# Fitting an antibody Fv to a loop and helix of a MazG domain

This site posed a mixed chemical problem: a proline-rich loop ran into a helix bearing leucines beside charged residues, with a second loop nearby. A binder had to cover nonpolar surface while accommodating polar groups that would otherwise face water. The target was the NTP pyrophosphohydrolase MazG putative catalytic core domain-containing protein from Pseudomonadota.

Target sequence: MTDPKFIELIEAATKEAEKAMLKFPQPNYVLLKIAEEAGEVVKEGVHCSEGRGDYKNLKTEITQVIAMLYRLHQEGDQTIGLEPIKNF

Starting antibody Fv: VH: EVQLVQSGAEVKKPGESLKISCQAFGYTSEYHIDEWIRQMPGQGLEWIGLIVPLLSLTNYNENFKGQATLSADKSSSTAYLQWSSLKASDTAMYFCARNEMDDRRGPSFQYWGQGTMVTVSS VL: DVVMTQTPLSLPVTPGEPASISCTSGQSVQSKYGVNFLHWYLQKPGQSPKLLIYKASNRDSGVPDRFSGSGSGTDFTLKISRVEAEDVGVYFCSQSIKPPRTFGQGTKLEIK

In silico complex, binder last:
């Protein structure tokens, strides 16, 4: 059974991804942005573990990574010629 | 601002190999794509391929698969183009160009190296 | 591959007069959200190319406002309202909608 809080987070991420697709259309740096956002999750996670972070910020960074993964699924990465993953 | 500095001009014979470098200076980001373009004498520009150093990902112009090899050394901020078994028709100015992760300008070639002239003659 | 065709290939211009360069793509370079991934570069004599206009109509930093780009889909135009001696060189259009990156043949602008 999927946790309702995680479903809510995925829905928020999908909404963020749809906004990004309009504001920064393909070709765009989808794979590089995934790498960048994953790094932000790690950075904020470390800050939280040291008692100097904010779990709300960590949740925001997690949402951003999921948003970019959704975008990869829907659009691929045209900058490097990667087709939408949903087509397979 | 980023400056791209390429290795010096080379004179080669047919059948020899080539390795030219492109080193980045100034403010740089690991979130970038390095692209290589050549210009044959008196002619236009031809895209060779790209490398995404952070991802170790390459994509080549189909015309140059098997001839061109792109690589990068992240620790020195240097990209390399290798070319096997040169022909006289490979005589050209070879440019590196940087496509930085910039939603406003990109994807485009925002910065260019000064070029490396490669002359292939018997 | 997206074929890019420029006209004219040679453009002699009297200083102070306007200049116009056409770029036509064999396939649309417009994203489904309306952004045109068509860029203009200037290669001055003895130099490497330099970004001039990105995404059809946006001047890069430091580019004089006498340069303007327009167009959409498959047809694009670069205009110089008043040509100056420093504008001499070869102008290239290029698409980045999908690999491989492709370029127009270049337009050599000269002062006559």
């Amino acid at each position: 059974m999927t946790d309702p809080k995680f479903i809510e987070l995925i829905e928020a991420a999908t909404k963020e991804a749809e906004k990004a697709m309009l504001k920064f259309p393909q070709p765009n740096y989808v794979l590089l942005k995934i790498a960048e956002e994953a790094g932000e999750v790690v950075k904020e996670g470390v800050h939280c573990s040291e008692g100097r972070g904010d779990y709300k910020n960590l949740k925001t960074e997690i949402t951003q990574v999921i948003a970019m993964l959704y975008r990869l699924h829907q659009e691929g990465d045209q900058t490097i010629g990667l087709e939408p993953i949903k087509n397979f | 601002e980023v400056q791209l500095v390429q290795s010096g001009a080379e004179v080669k014979k047919p059948g020899e190999s080539l390795k030219i470098s492109c080193q980045a200076f100034g403010y740089t980001s690991e979130y970038h794509i390095d692209e290589w373009i050549r210009q044959m004498p008196g002619q236009g520009l031809e895209w060779i391929g790209l490398i995404v150093p952070l991802l170790s990902l390459t994509n080549y112009n189909e015309n140059f698969k098997g001839q061109a090899t792109l690589s990068a050394d992240k620790s020195s901020s240097t990209a390399y183009l290798q070319w096997s078994s040169l022909k006289a028709s490979d005589t050209a100015m070879y440019f590196c160009a940087r496509n930085e992760m910039d939603d406003r300008r990109g994807p485009s070639f925002q910065y260019w190296g000064q070029g490396t002239m490669v002359t292939v003659s018997s | 591959d997206v074929v890019m065709t420029q006209t004219p290939l040679s453009l002699p211009v009297t200083p102070g007069e306007p200049a116009s360069i056409s770029c036509t793509s064999g396939q649309s370079v417009q994203s489904k959200y309306g952004v045109n991934f068509l860029h203009w570069y200037l290669q001055k004599p003895g130099q490497s190319p330099k970004l001039l206009i990105y995404k059809a109509s946006n001047r890069d930093s430091g580019v004089p406002d006498r340069f303007s780009g327009s167009g959409s889909g498959t047809d694009f135009t670069l205009k110089i309202s008043r040509v100056e001696a420093e504008d001499v060189g070869v102008y290239f259009c290029s698409q980045s909608i999908k690999p491989p990156r492709t370029f127009g043949q270049g337009t050599k602008l000269e002062i006559k």

Binder residues are marked HC (heavy chain) or LC (light chain), and numbering is sequential along each chain, following no antibody scheme. Each variant was built on the template, the best design up to that point. All structures, and all judgments of whether binding rose, fell or held, were computed rather than measured.

## CDR-H2 and the nonpolar patch

Valine in place of HC Leu54 was predicted to reduce binding. The leucine had rested against Leu32 on the target helix, which the shorter valine hardly reached. HC Tyr31 and HC Ile33 picked up contact with that residue, apparently without compensating. The template stood.

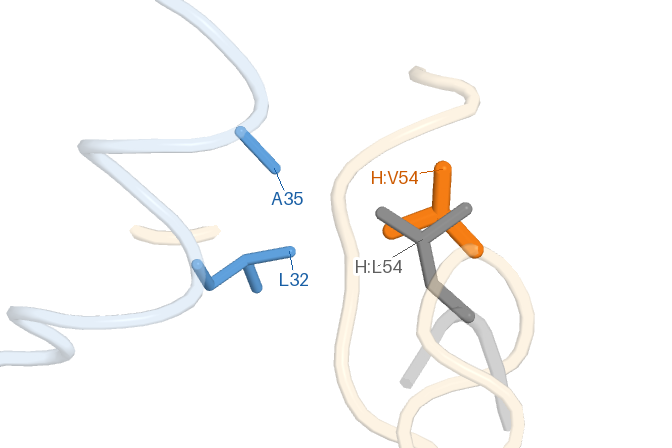
Valine (orange) in place of HC Leu54 (gray), with target Leu32 and Ala35 (blue). The close-ups each come from a single predicted structure, whose polar contacts are dashed; some don't hold up in repeat predictions, and the text doesn't count them.

With phenylalanine in place of HC Leu57, computed binding was better than the template's. Both side chains lay against target Ile80, and the broader ring may have covered it more fully. HC Asn59 and LC Arg101 lost hydrogen bonds to the backbone of that target loop, while LC Ser31 and LC Phe37 gained contact with target Pro25. This variant became the template.

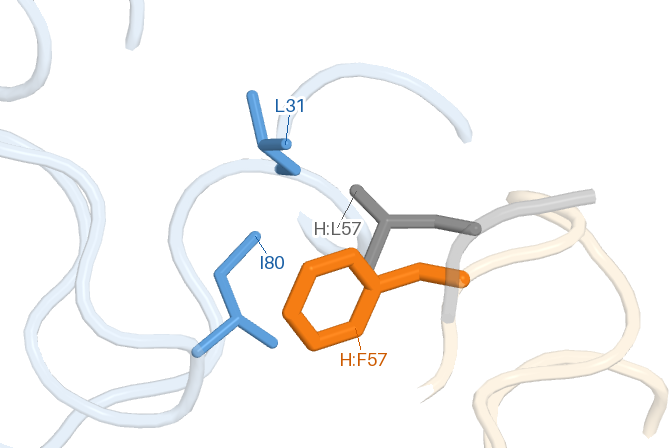
Phenylalanine in place of HC Leu57, with target Leu31 and Ile80.

## The heavy chain and the target loops

The next variant carried aspartate in place of HC Glu100 and serine in place of HC Asp102, and its predicted binding was far weaker. In CDR-H3, position 100 lost its backbone hydrogen bond to target Tyr29, and position 102, already marginal, kept no lasting contact. HC Asp103 also lost its hydrogen bond to target Asn28. The loop may have shifted, but neither mutation could be blamed alone, and both were dropped.

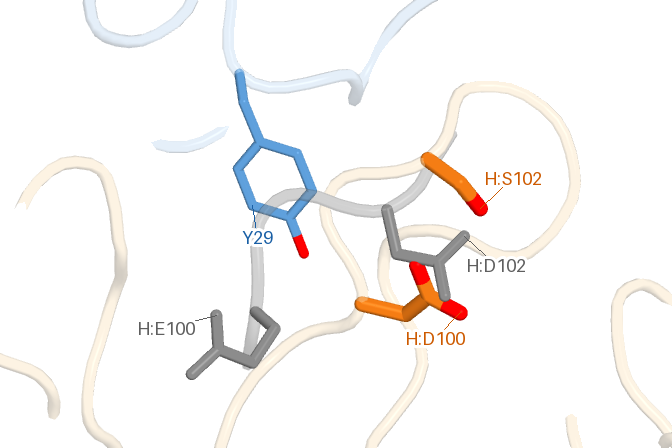
Aspartate in place of HC Glu100 and serine in place of HC Asp102, with target Tyr29.

With glutamine in place of HC Leu50, the target was predicted to be engaged about as well as by the template. The leucine had made no consistent contact, and glutamine only grazed target Thr79. Target Tyr29 traded its hydrogen bond with the HC Glu100 backbone for one with HC Gly106, so the former bond seemed replaceable. The leucine stayed.

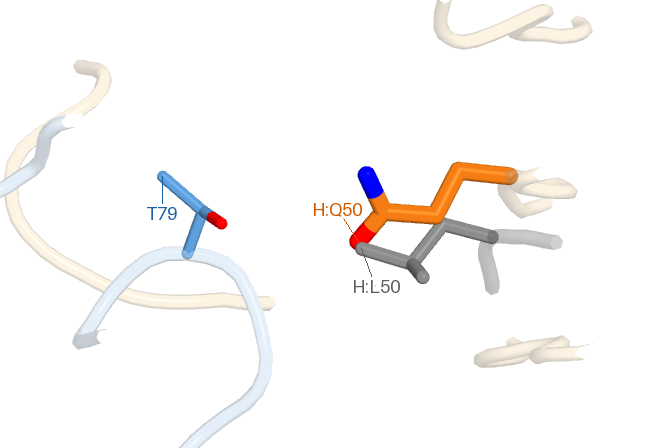
Glutamine in place of HC Leu50, with target Thr79.

Tyrosine in place of HC Glu100 was examined next, and modelled binding was greatly diminished. Glutamate had offered its backbone to target Tyr29, but the tyrosine could not be placed reliably, so contacts could not explain the loss. The template was unchanged.

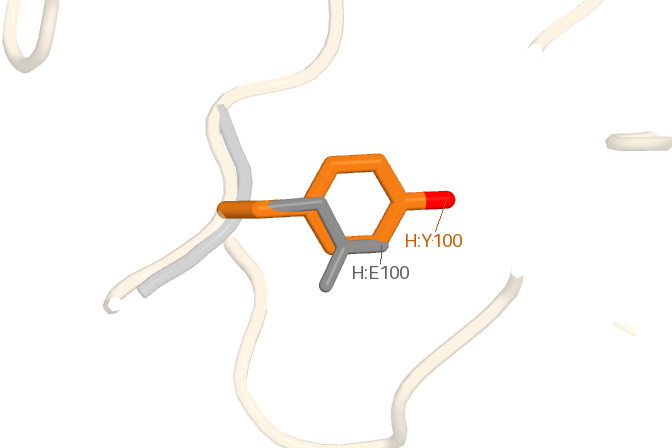
Tyrosine in place of HC Glu100, with no target residue near enough to be drawn.

Leucine in place of HC Asp103 improved predicted binding. Aspartate had touched target Phe24, hydrogen-bonded to Asn28 and formed a salt bridge with Lys33. Leucine lay against those same target residues and Tyr29, and bonded to Asn28 through its backbone. Nonpolar contact apparently outweighed the salt bridge, perhaps because stripping water from a carboxylate is costly. Nearby, HC Arg104 gained contact with target Phe24, and HC Asn99 lost its hydrogen bond to target Tyr29. The mutation was carried forward.

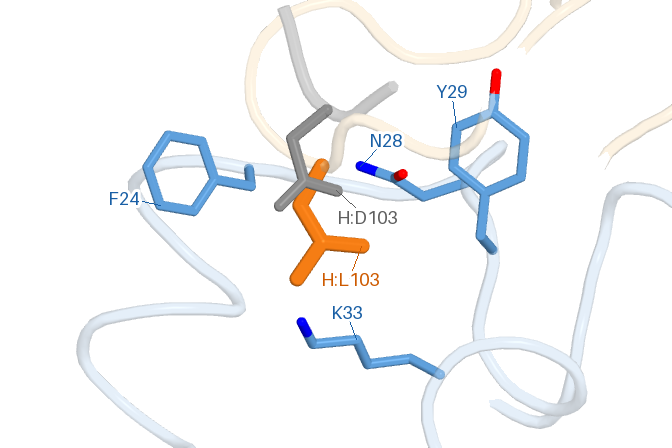
Leucine in place of HC Asp103, with target Phe24, Asn28, Tyr29 and Lys33.

Computed binding with valine in place of HC Leu103 was on par with the template's. Valine kept the backbone bond to target Asn28 and the contact with Lys33 but gave up the remaining packing, suggesting that nonpolar character mattered more than reach. Leucine was retained.

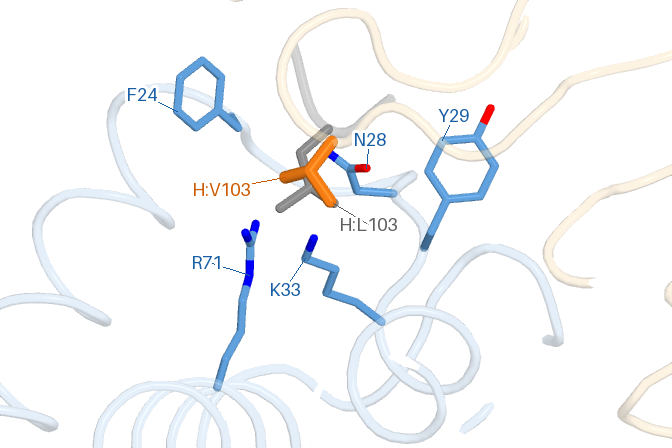
Valine in place of HC Leu103, with target Phe24, Asn28, Tyr29, Lys33 and Arg71.

For the variant with tryptophan in place of HC Met101, predicted binding was much weaker. The flexible methionine had fitted among target Tyr29, Leu32, Lys33 and Glu36. A rigid indole may have been too bulky there, although its position was too uncertain to confirm this. Methionine stayed.

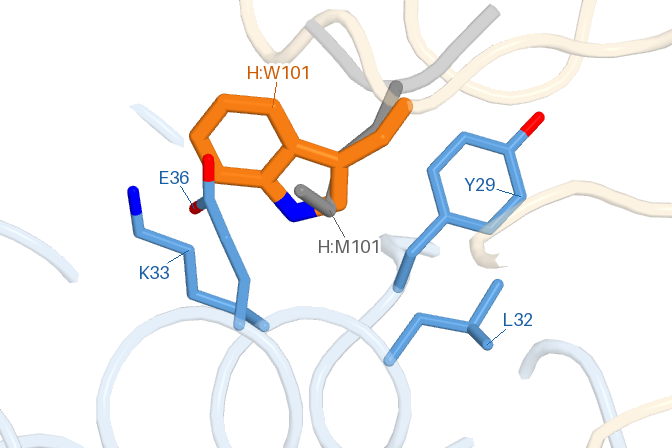
Tryptophan in place of HC Met101, with target Tyr29, Leu32, Lys33 and Glu36.

## The light chain and the base of CDR-H3

With tryptophan in place of LC Ser96, the target was predicted to be engaged better. This CDR-L3 serine had only brushed target Pro27, whereas the indole lay against both Pro27 and Thr79, plausibly filling space between the two target loops. CDR-H3 adjusted too: HC Gly106 gained a backbone hydrogen bond to target Tyr29, and HC Leu103 exchanged target Phe24 for Met68. This variant became the template.

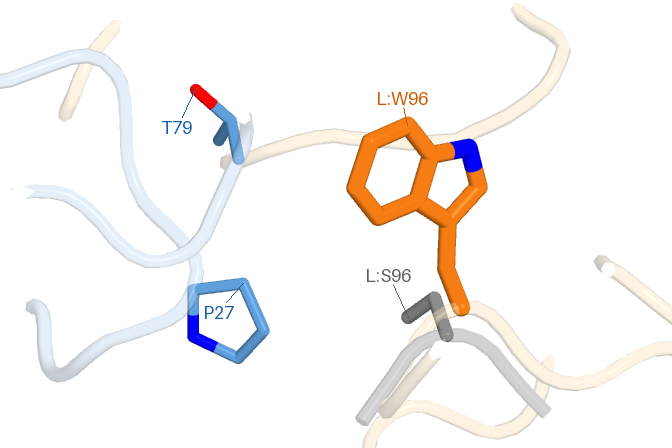
Tryptophan in place of LC Ser96, with target Pro27 and Thr79.

Serine in place of HC Asn99 was examined together with glutamate in place of LC Asp60, and computed binding was enhanced. The template's asparagine had merely rested against target Tyr29; serine hydrogen-bonded to it, and the HC Glu100 backbone bond to it returned. LC position 60 had no persistent target contact before or after. The contacts pointed toward the serine, but no variant isolated its contribution, and both mutations were kept.

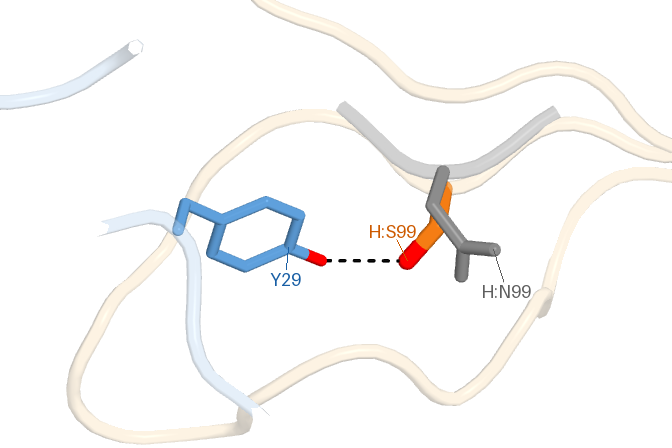
Serine in place of HC Asn99, with target Tyr29.

## Target Ile80 and the helix face

Restoring leucine in place of HC Phe57 reduced predicted binding. Leucine still met target Ile80, but HC Leu55 lost that contact and HC Ile33 lost target Thr79. The ring, favored in both directions of the swap, may have helped seat this region, and it remained.

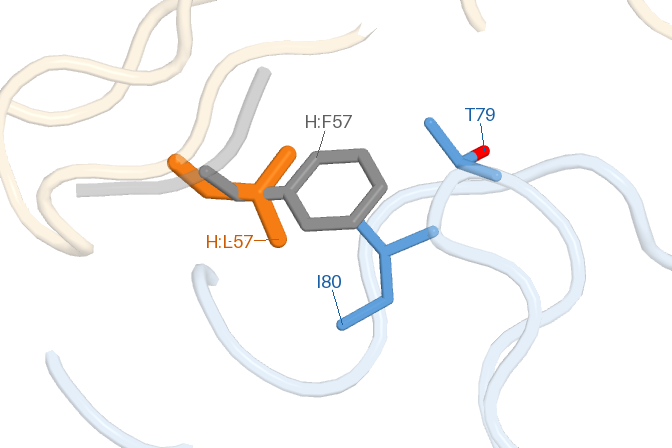
Leucine in place of HC Phe57, with target Thr79 and Ile80.

Modelled binding with methionine in place of HC Leu55 was far worse than the template's. Leucine had spanned target Leu31, Leu32 and Ile80, and methionine let go of Leu32. The branched shape seemed to suit this patch better than an unbranched chain, and leucine was kept.

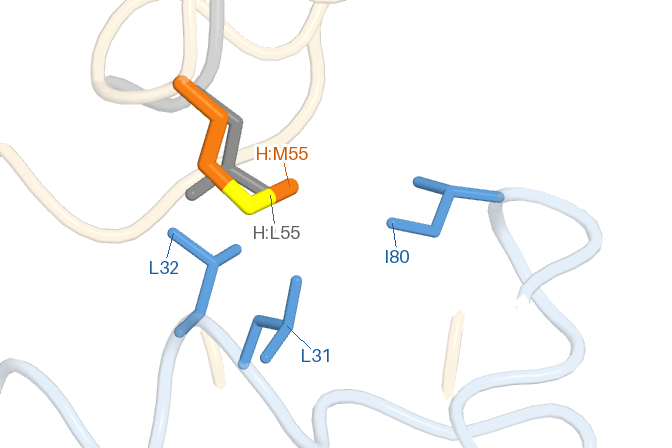
Methionine in place of HC Leu55, with target Leu31, Leu32 and Ile80.

The variant with serine in place of HC Leu54 was predicted to bind far more weakly. Like valine, serine scarcely reached target Leu32, and contacts with target Thr79, Ile80 and Met68 were lost elsewhere. Both results suggested a need for leucine's nonpolar reach. The template stood.

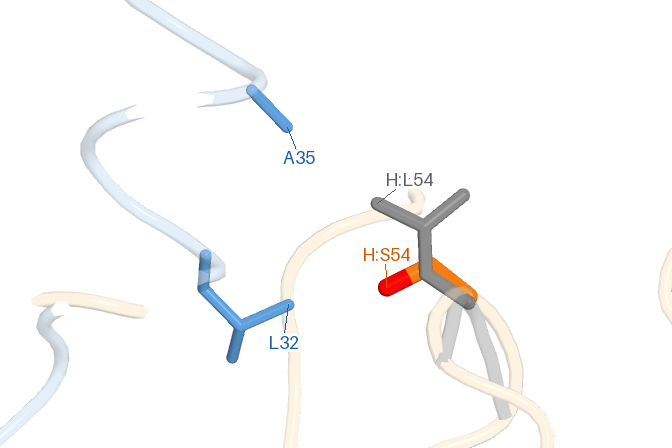
Serine in place of HC Leu54, with target Leu32 and Ala35.

With methionine in place of HC Leu55 and glutamine in place of HC Met101, predicted engagement of the target was much poorer. HC Met55 again covered only part of its patch, this time missing target Ile80. Glutamine kept contact with target Tyr29, Leu32 and Lys33 and hydrogen-bonded to Glu36, but the backbone bonds from HC Glu100 and HC Gly106 to target Tyr29 disappeared. Because HC Met55 alone had been very costly, glutamine's own effect remained unknown. Neither was kept.

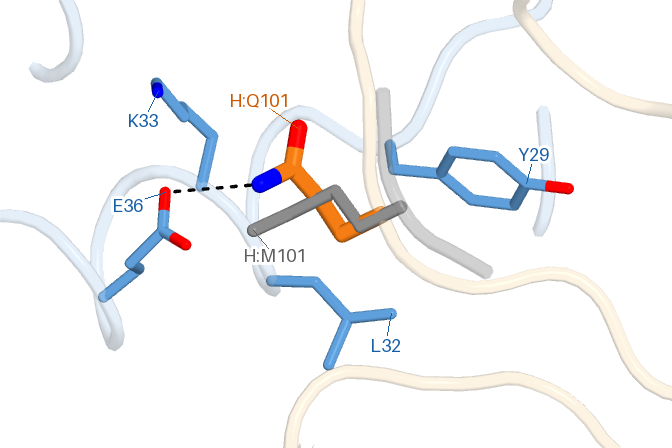
Glutamine in place of HC Met101, with target Tyr29, Leu32, Lys33 and Glu36.

## CDR-H3 around target Tyr29

Methionine in place of HC Gly106 sharply diminished computed binding. Glycine's backbone bond to target Tyr29 gave way to glancing contact with target Pro27, Asn28 and Tyr29. HC Ser99 also lost its hydrogen bond, and LC Trp96 left target Pro27. The turn probably had little room for a side chain, and glycine stayed.

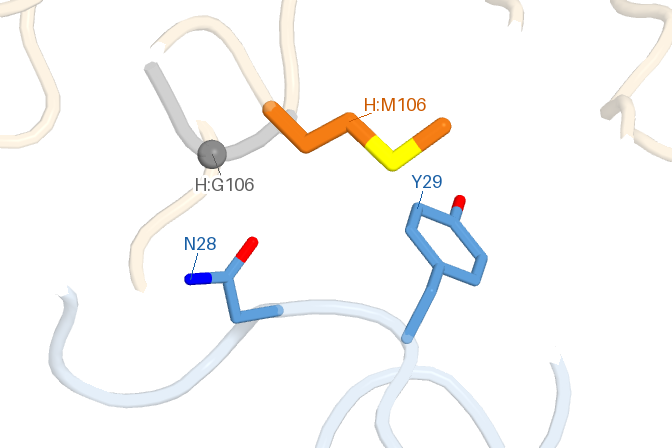
Methionine in place of HC Gly106, with target Asn28 and Tyr29.

Leucine in place of HC Ser99 was predicted to reduce binding greatly. It pressed against target Tyr29 without serine's hydrogen bond, while HC Leu55 lost target Leu32 and Ile80. Added bulk and the missing hydroxyl could both have contributed. Serine was retained.

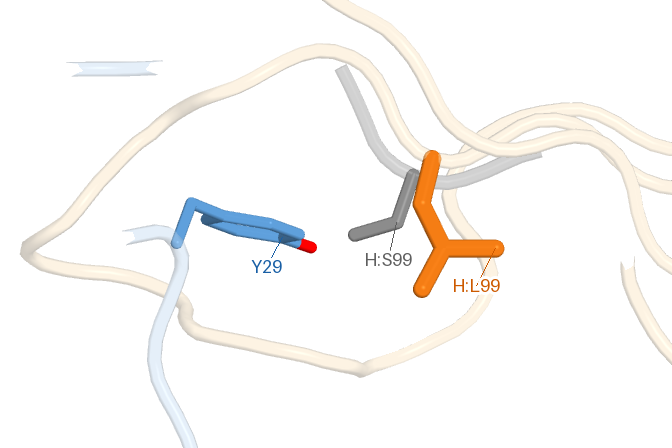
Leucine in place of HC Ser99, with target Tyr29.

## The whole interface

The best design carried HC Phe57, HC Ser99, HC Leu103, LC Glu60 and LC Trp96. Its predicted binding was far better than the starting design's, and its interface was modelled with confidence.

Final sequence: VH: EVQLVQSGAEVKKPGESLKISCQAFGYTSEYHIDEWIRQMPGQGLEWIGLIVPLLSFTNYNENFKGQATLSADKSSSTAYLQWSSLKASDTAMYFCARSEMDLRRGPSFQYWGQGTMVTVSS VL: DVVMTQTPLSLPVTPGEPASISCTSGQSVQSKYGVNFLHWYLQKPGQSPKLLIYKASNRESGVPDRFSGSGSGTDFTLKISRVEAEDVGVYFCSQWIKPPRTFGQGTKLEIK

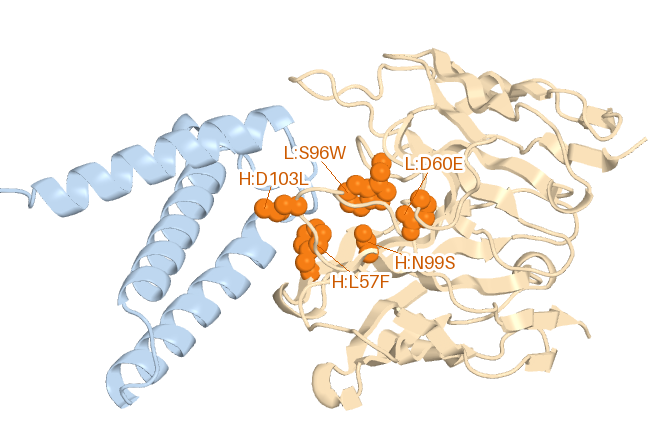
The final complex, with the target pale blue, the binder pale orange and side chains that differ from the start as orange spheres.

The predictions favored well-fitted nonpolar cover of target Leu31, Leu32 and Ile80, from leucines at HC 54 and 55 and phenylalanine at HC 57. They also favored flexible methionine at HC 101, leucine or valine at HC 103, and tryptophan at LC 96 bridging target Pro27 and Thr79. Around target Tyr29, they preferred small residues able to hydrogen-bond, serine at HC 99 and glycine at HC 106, with HC Glu100 preserved. They disfavored shortening HC 54, methionine at HC 55, and added bulk at HC 99, 100, 101 or 106.